Q: The target is a response regulatory domain-containing protein from Chloroflexota, with this sequence: MEIVIVSPESRRRDNLISMLESIVPPSSIKMVELCGDVEKLANPANPAIVFIDYREPEKCIDKDISSLIMNHAIHYIVLLVSRNGPSAHFTHYSSCELIYDEISIEMLKHLLRNVQLKSN

The starting nanobody, numbered sequentially like the target, is: QVQLQESGGGLVQAGGSLRLSCAASGSTSSIQVVGWYRQAPGKEREQVAGILRGGLTRYADSVKGRFTISRDNDTVYLQMNSLKPEDTAVYYCAAKALIPGNPYAVENYWGQGTQVTVSS

Structure prediction before any mutation:
């Protein structure tokens, strides 16, 4: 399972990486600045969980998010959104989640465990 | 579980048309995305088109304006017009489906593939 972070260089990105490195091997974490670059890393044989800093949507517009949802190499998408930011209407897709608050390490552990497990 | 059966492939002259069908059976209510992929000899498998449960569609740049994906109940179609020799490939239907009891997890299902050959 690969983890791909779509975000410009920022303190916020570095904090997310630091939390993820406490949970998963650093070699499974990839970073890109543009949603279009995720498709270059995506591989159906090695599925990905994508974290998108959607608080600055110029880098990932709604069309880009829709393309990722449709990509079979992308198993789950987490959109990091602002409470006062642009509306995103992706909540009706089970493989896409919006997080309005700062994501905690416990939320990351819960999400990563459940995305990797199959139903009994 | 989901089973996918492709049909409609064959030999066609350049400029011609074909319509591929992907019939889904089993737990089809769990399907969130259906896509068409293709793989030419010596090349990586690439996504050609996709359709979400809600009807939103996506196309690779190489087929925009020529191919149309559509859905009727549990059957997804790929209408391929203005075919070129470069479209020659094995075409695969794929479904991204929810895993029962785990809202964070999806599973991919693939058809066996159907050959499309476009002659000059």
């Amino acid at each position: 399972m690969e983890i791909v972070i779509v975000s410009p260089e920022s303190r916020r990105r570095d904090n997310l990486i630091s939390m993820l490195e406490s949970i998963v091997p650093p070699s499974s974490i990839k970073m890109v600045e543009l949603c279009g670059d995720v498709e270059k890393l995506a591989n159906p044989a090695n599925p990905a969980i994508v974290f998108i800093d959607y608080r600055e949507p110029e880098k990932c517009i709604d069309k880009d998010i829709s393309s990722l949802i449709m990509n079979h190499a992308i198993h789950y998408i987490v959109l990091l959104v602002s409470r006062n930011g642009p509306s995103a209407h992706f909540t009706h897709y089970s493989s896409c989640e919006l997080i309005y608050d700062e994501i905690s390490i416990e939320m990351l552990k819960h999400l990563l465990r459940n995305v990797q497990l199959k139903s009994n | 579980q989901v089973q996918l059966q492709e049909s409609g492939g064959g030999l066609v002259q350049a400029g011609g048309s074909l319509r591929l069908s992907c019939a889904a059976s089993g737990s089809t209510s769990s399907i969130q995305v259906v896509g068409w992929y293709r793989q030419a000899p010596g090349k990586e498998r690439e996504q050609v088109a996709g359709i979400l449960r809600g009807g939103l569609t996506r196309y690779a740049d190489s087929v925009k304006g020529r191919f149309t994906i559509s859905r009727d109940n549990d059957t997804v179609y790929l209408q391929m017009n203005s075919l070129k020799p470069e479209d020659t490939a094995v075409y695969y239907c794929a479904a991204k489906a929810l895993i029962p009891g785990n809202p964070y997890a999806v599973e991919n299902y693939w058809g066996q593939g159907t050959q499309v050959t476009v002659s000059s």

A: All structures and binding outcomes here are computational predictions, and none has been measured.

Q: The first step is T57->A in the nanobody's CDR2. Should I expect it to leave binding intact, or change it?

A: The starting design has no reliable pose, so T57 has no known contacts. Binding is predicted to stay about the same, and the placement remains uncertain. The starting design stays the parent sequence, meaning the best so far.

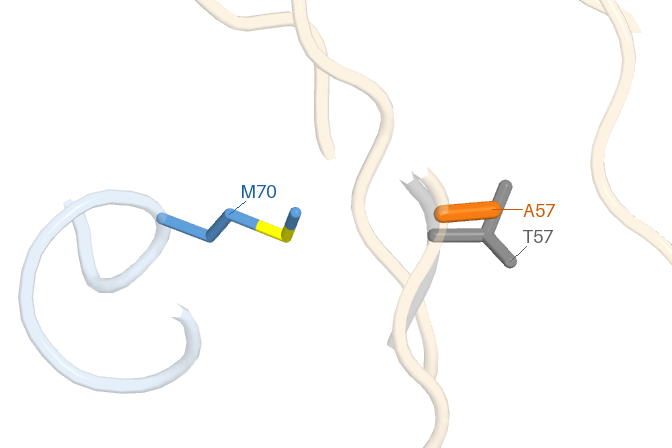
T57->A near target M70, with the old side chain in gray, the new one in orange and the target's residues in blue. Only one of the repeated predictions is pictured each time, with dashes for its possible hydrogen bonds; only those that persist from model to model count as bonds in the text.

Q: Is G35->F, at a CDR1 position with no established contacts, an upgrade?

A: No, a predicted downgrade, so it is dropped. A large ring may be hard to fit where glycine was, but without a trustworthy pose that is a guess.

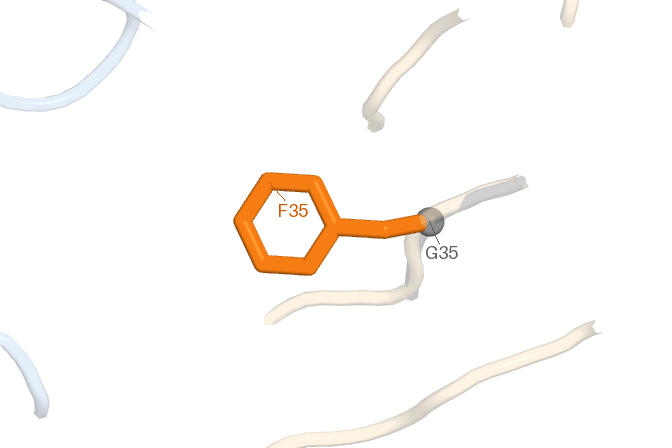
G35->F, with the old binder overlaid on the new pose and no target residue close enough to draw.

Q: In the computational model, does G50->I/R58->S in CDR2 tighten or loosen the complex?

A: Neither original residue has a known partner. The pair loosens the modelled complex and is discarded. The pose stays unresolved, and the added bulk cannot be separated from the lost charge.

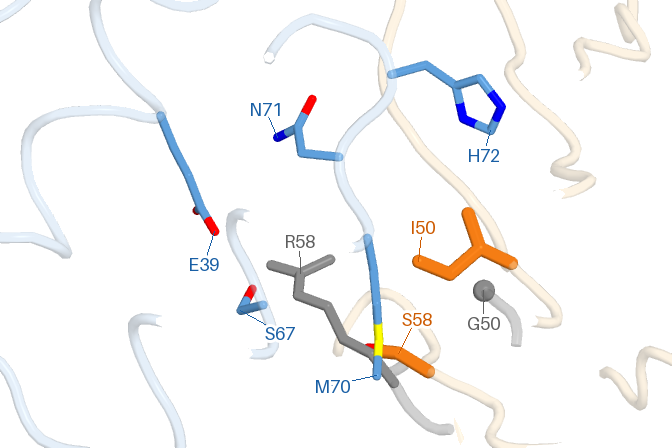
G50->I/R58->S, with target E39, S67, M70, N71 and H72.

Q: The role of K96 in CDR3 is also unsettled. Should I expect K96->N to change binding?

A: Yes, for the worse in the prediction, so lysine stays. Asparagine is shorter and uncharged, though no dependable contacts show whether either property matters.

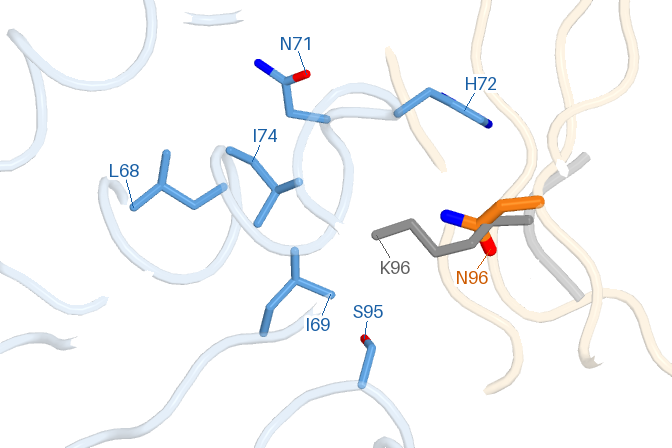
K96->N, with target residues including I69, N71, H72 and I74.

Q: V33->I adds one carbon at a CDR1 position with no assigned partner. Is it an upgrade?

A: No, a computed downgrade, and valine is kept. The binder's position is still too uncertain to explain why.

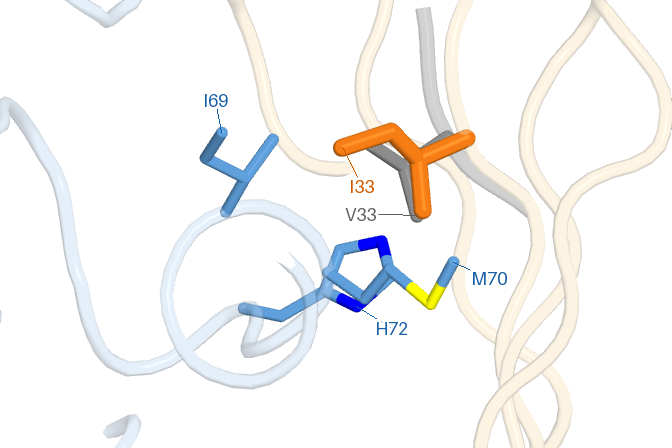
V33->I, with target I69, M70 and H72.

Q: Does G50->L alone, at that same unplaced CDR2 glycine, tighten or loosen the modelled complex?

A: It loosens it and is set aside, again without a clear pose. Both leucine and isoleucine appear in poorer designs, which suggests limited room here.

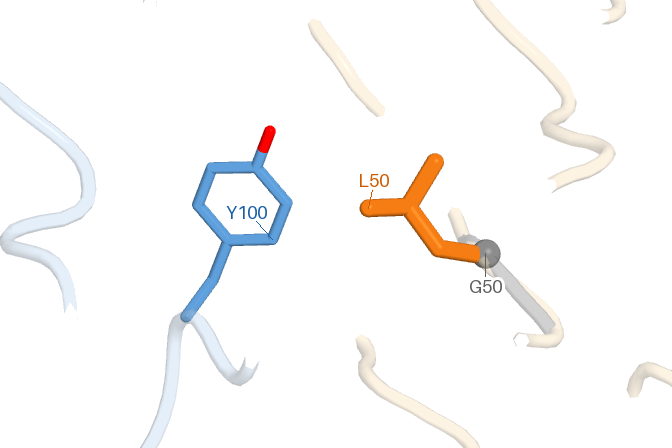
G50->L near target Y100, with the old binder overlaid on the new pose.

Q: A94 opens CDR3, and its contacts are unknown. Should I expect A94->N to leave binding intact?

A: No, predicted binding worsens, so alanine remains. A larger, polar side chain may fit poorly, but there is no firm geometry to confirm it.

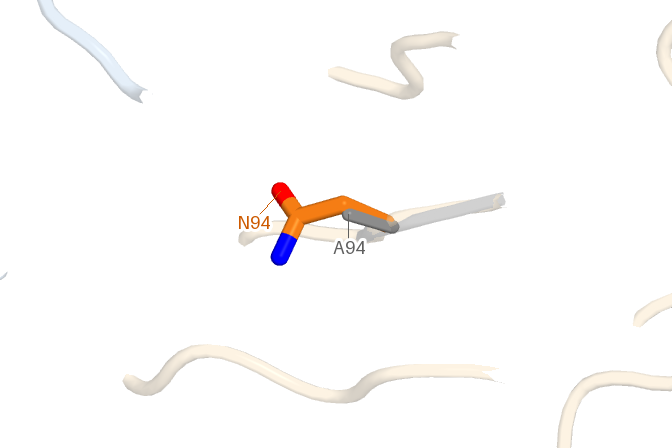
A94->N, with the old binder overlaid on the new pose and no target residue within drawing range.

Q: Is K96->I, at the CDR3 lysine whose partners are undetermined, an upgrade?

A: No, another predicted downgrade with an uncertain pose, and it is dropped. Since polar and hydrophobic replacements both fall short, lysine's reach or charge probably matters.

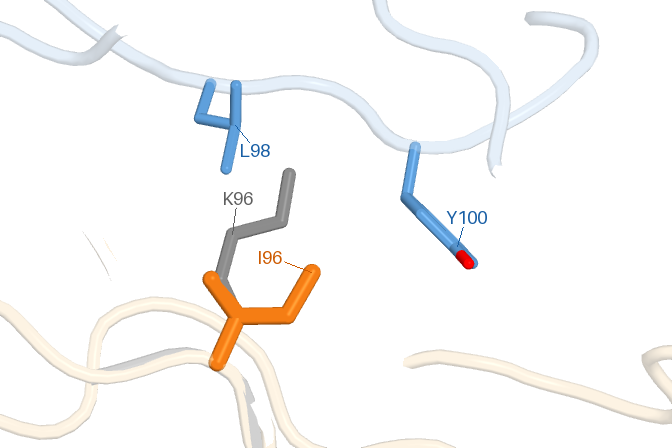
K96->I near target L98 and Y100, with the old binder overlaid on the new pose.

Q: V106 in CDR3 has no defined contacts either. In the model, does V106->R tighten or loosen the complex?

A: It tightens the predicted complex, and a credible pose emerges. R106 lies against target H75 and Y76, hydrogen-bonds through its own backbone to H75, and reaches the backbone of target S94 with its side chain. Arginine's long stem and hydrogen-bonding tip probably anchor the loop in a way valine cannot. This becomes the parent sequence.

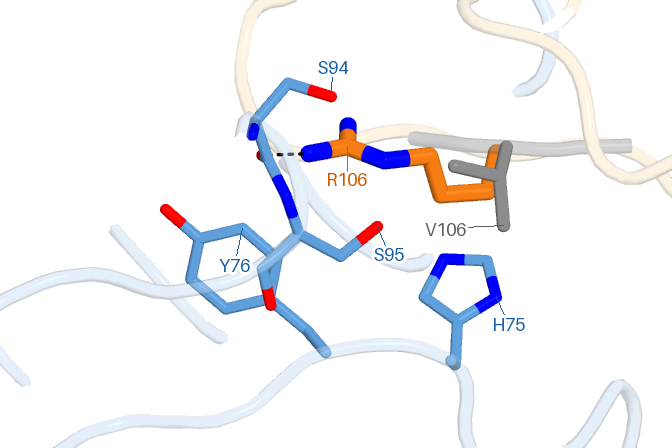
V106->R, with target H75, Y76, S94 and S95.

Q: N102 in CDR3 rests against target N114 and hydrogen-bonds to its backbone. Should I expect N102->I to change binding?

A: Yes, much for the worse: the prediction loses its reliable pose. Isoleucine's side chain cannot form that hydrogen bond, which may be what secures this stretch of loop. N102 stays.

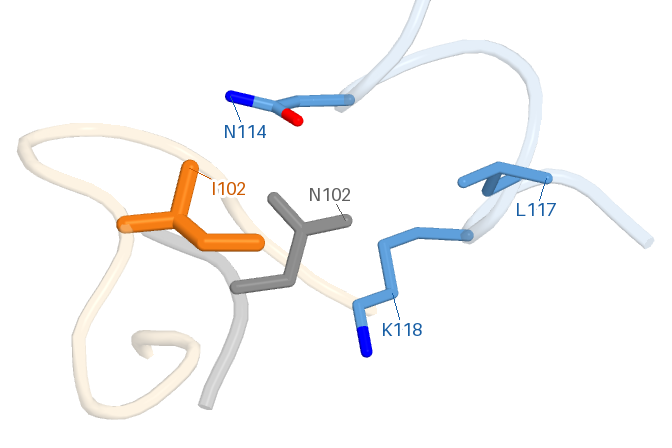
N102->I, with target N114, L117 and K118.

Q: Binder A94 now sits against target H72, with a backbone hydrogen bond to it. Is A94->L an upgrade?

A: No, a large predicted downgrade, and it is rejected. The binder can no longer be placed with confidence. Together with the asparagine result, this suggests that larger side chains crowd a spot where the backbone must approach H72.

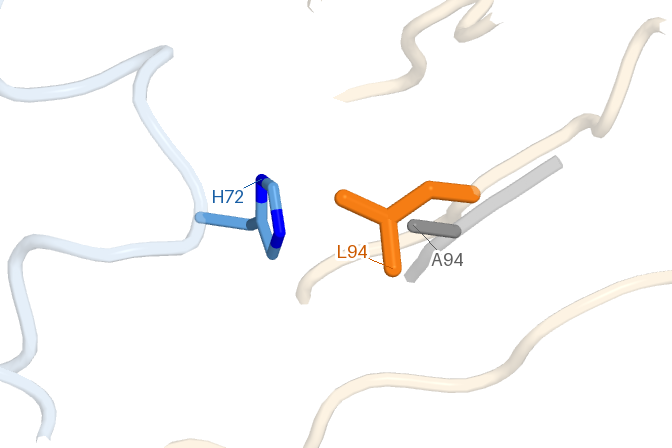
A94->L, with target H72.

Q: In CDR2, G50 only grazes target M70, while L52 contacts target M70 and Y93. Does G50->A/L52->A tighten or loosen the modelled complex?

A: It tightens it greatly, giving a new parent sequence. Both alanines meet M70, and the Y93 contact disappears. Elsewhere, binder V33 gains a backbone hydrogen bond to target H72, and binder N108 settles against target H75 and hydrogen-bonds to it. Small methyl groups may cradle the methionine and let the binder seat better, consistent with the poorer showing of bulky residues at position 50. Neither mutation is isolated, so the credit belongs to the pair.

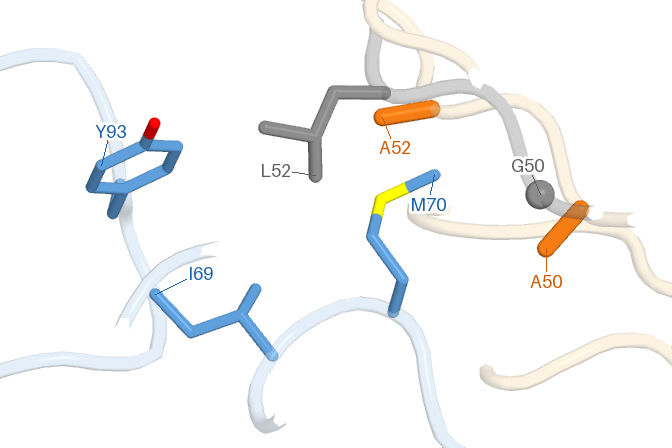
G50->A/L52->A, with target I69, M70 and Y93.

Q: Q32 in CDR1 hydrogen-bonds to target S94. Should I expect Q32->E to leave binding intact, or change it?

A: Change it, for the better in the prediction, so E32 joins the parent sequence. The bond to S94 persists. Binder Y37 gains contact with target P44, R106 trades a hydrogen bond to target S95 for one to S94, and binder E107 loses its bond to target S119. A carboxylate may accept serine's hydrogen bond more strongly, but these mixed shifts leave the cause open.

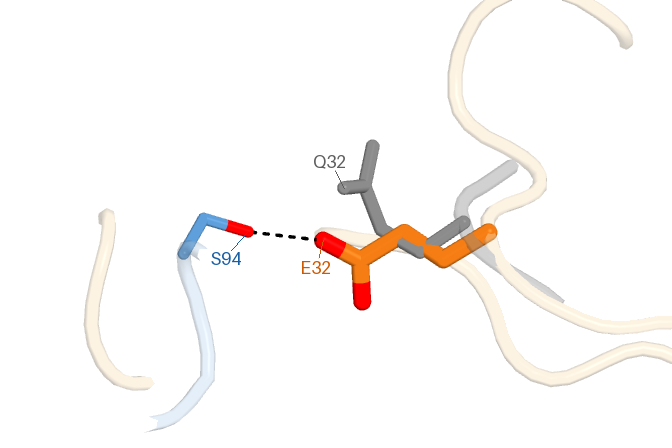
Q32->E, with target S94.

Q: N108 in CDR3 touches target H72 and hydrogen-bonds to target H75 and the backbones of P44 and H72. Is N108->Q an upgrade?

A: No, a large computed downgrade, so asparagine stays. Glutamine keeps those bonds and adds contact with P44, but binder A94 no longer nestles against H72, and R106 loses its backbone bond to H75. The extra methylene probably preserves the local bonds by pushing neighbouring residues out of place.

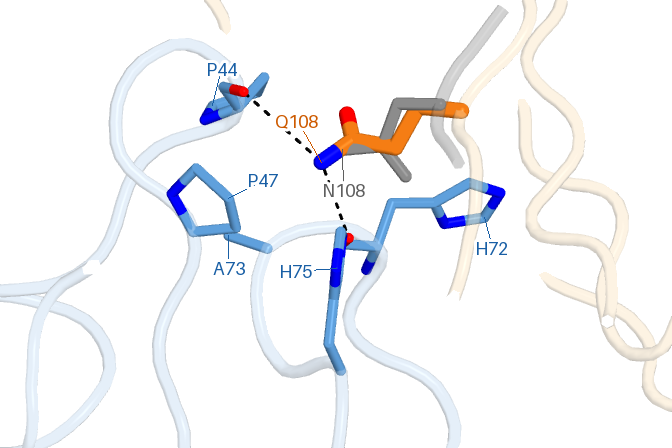
N108->Q, with target P44, P47, H72, A73 and H75.

Q: I99 in CDR3 leans on target K118 and S119. Does I99->V tighten or loosen the modelled complex?

A: Neither; it is about unchanged, and the parent sequence stands. Valine retains K118 and gives up S119, so that contact near the target's C-terminus seems to contribute little.

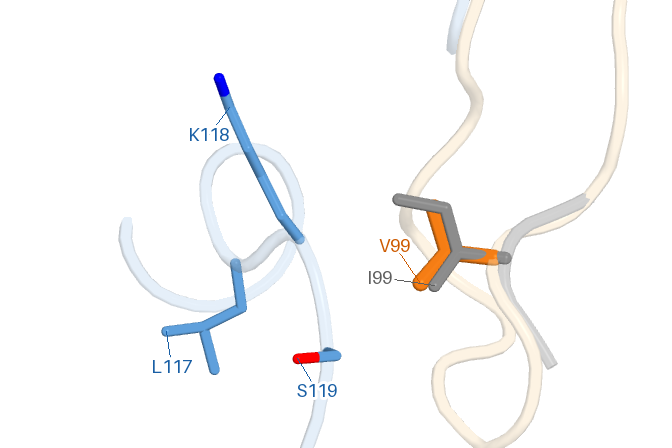
I99->V, with target L117, K118 and S119.

Q: P103 in CDR3 makes only glancing contact with target Y76 and S94. Should I expect P103->V to change binding?

A: No, predicted binding is left essentially intact, and the mutation is not carried forward. Valine brushes the same residues just as lightly, and the loop apparently manages without proline's rigidity.

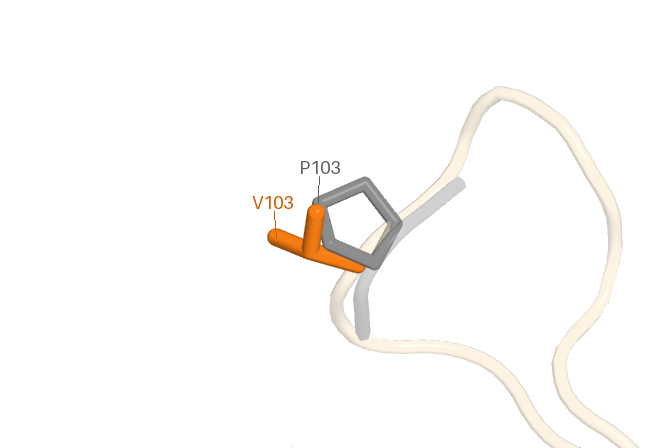
P103->V, with no target residue near enough to draw.

Q: A105 in CDR3 sits against target V115. Is A105->L an upgrade?

A: No, a large predicted downgrade, and it is discarded. Leucine still meets V115, but binder Y104 loses that contact, and N108 loses its hydrogen bonds to target H75 and the P44 backbone. The added bulk likely props the loop away from the surface.

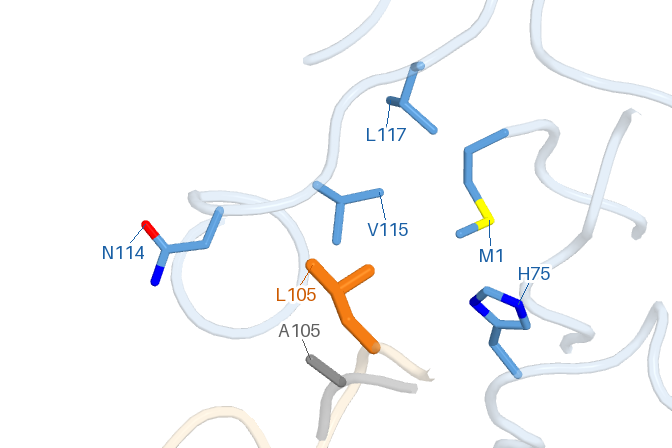
A105->L, with target M1, H75, N114, V115 and L117.

Q: In the model, does A105->V, at the same contact with target V115, tighten or loosen the complex?

A: It loosens the predicted complex sharply, so alanine stays. Valine touches target M1 instead of V115. Binder Y37, I99 and Y104 lose contact with target P44, K118 and N114 respectively, and binder K64 comes close to the like-charged target K63. Even a modest increase in size seems to shift the whole binder.

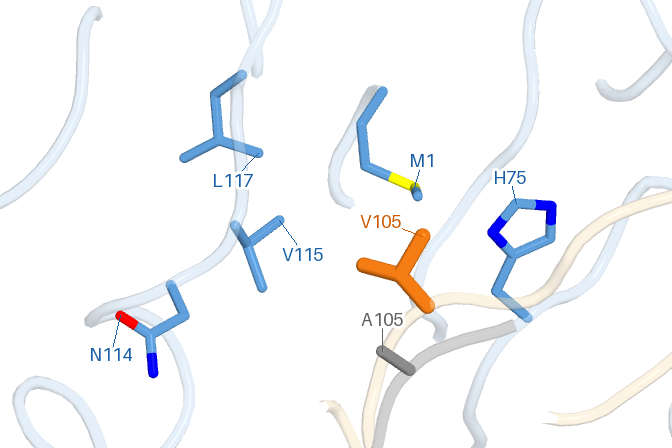
A105->V, with target M1, H75, N114, V115 and L117.

Q: Which design comes out best overall?

A: The one carrying Q32->E/G50->A/L52->A/V106->R, which has a confident modelled interface and is predicted to bind far better than the start: QVQLQESGGGLVQAGGSLRLSCAASGSTSSIEVVGWYRQAPGKEREQVAAIARGGLTRYADSVKGRFTISRDNDTVYLQMNSLKPEDTAVYYCAAKALIPGNPYARENYWGQGTQVTVSS

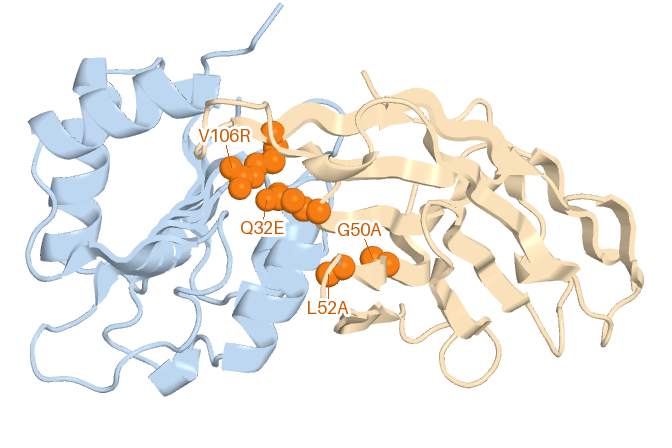
The whole final complex, with the target in pale blue, the binder in pale orange and side chains that differ from the start as orange spheres.

Q: What does this target want from a binder?

A: The predictions favor a close fit around target M70, H72 and H75. M70 is surrounded by the binder's hydrophobic V33, A50, A52 and L56, along with the stem of R58, which also forms a salt bridge with target E39. Small alanines at 50 and 52 are favored as a pair. H72 hydrogen-bonds to the binder's backbone at V33, A94 and K96, and to framework Y37, which joins W110 against target P44.

Polar side chains need the appropriate reach. The models favor lysine at 96, bonding to the target backbone at I69, N71 and I74, and arginine at 106, spanning target H75 and S94. They also favor glutamate at 32 for S94, asparagine at 102 for the N114 backbone, and the short asparagine at 108 for P44, H72 and H75. Beside alanine 105, binder Y104 covers target Y76, L111, N114 and V115.

The predictions argue against side chains larger than alanine at binder positions 50, 94 and 105, against lengthening N108, and against replacing K96 or N102 with a hydrophobic residue. Added bulk at 33 and 35 is also disfavored, though that evidence comes from uncertain poses. Positions 57, 99 and 103 tolerate the substitutions tried, with no predicted gain.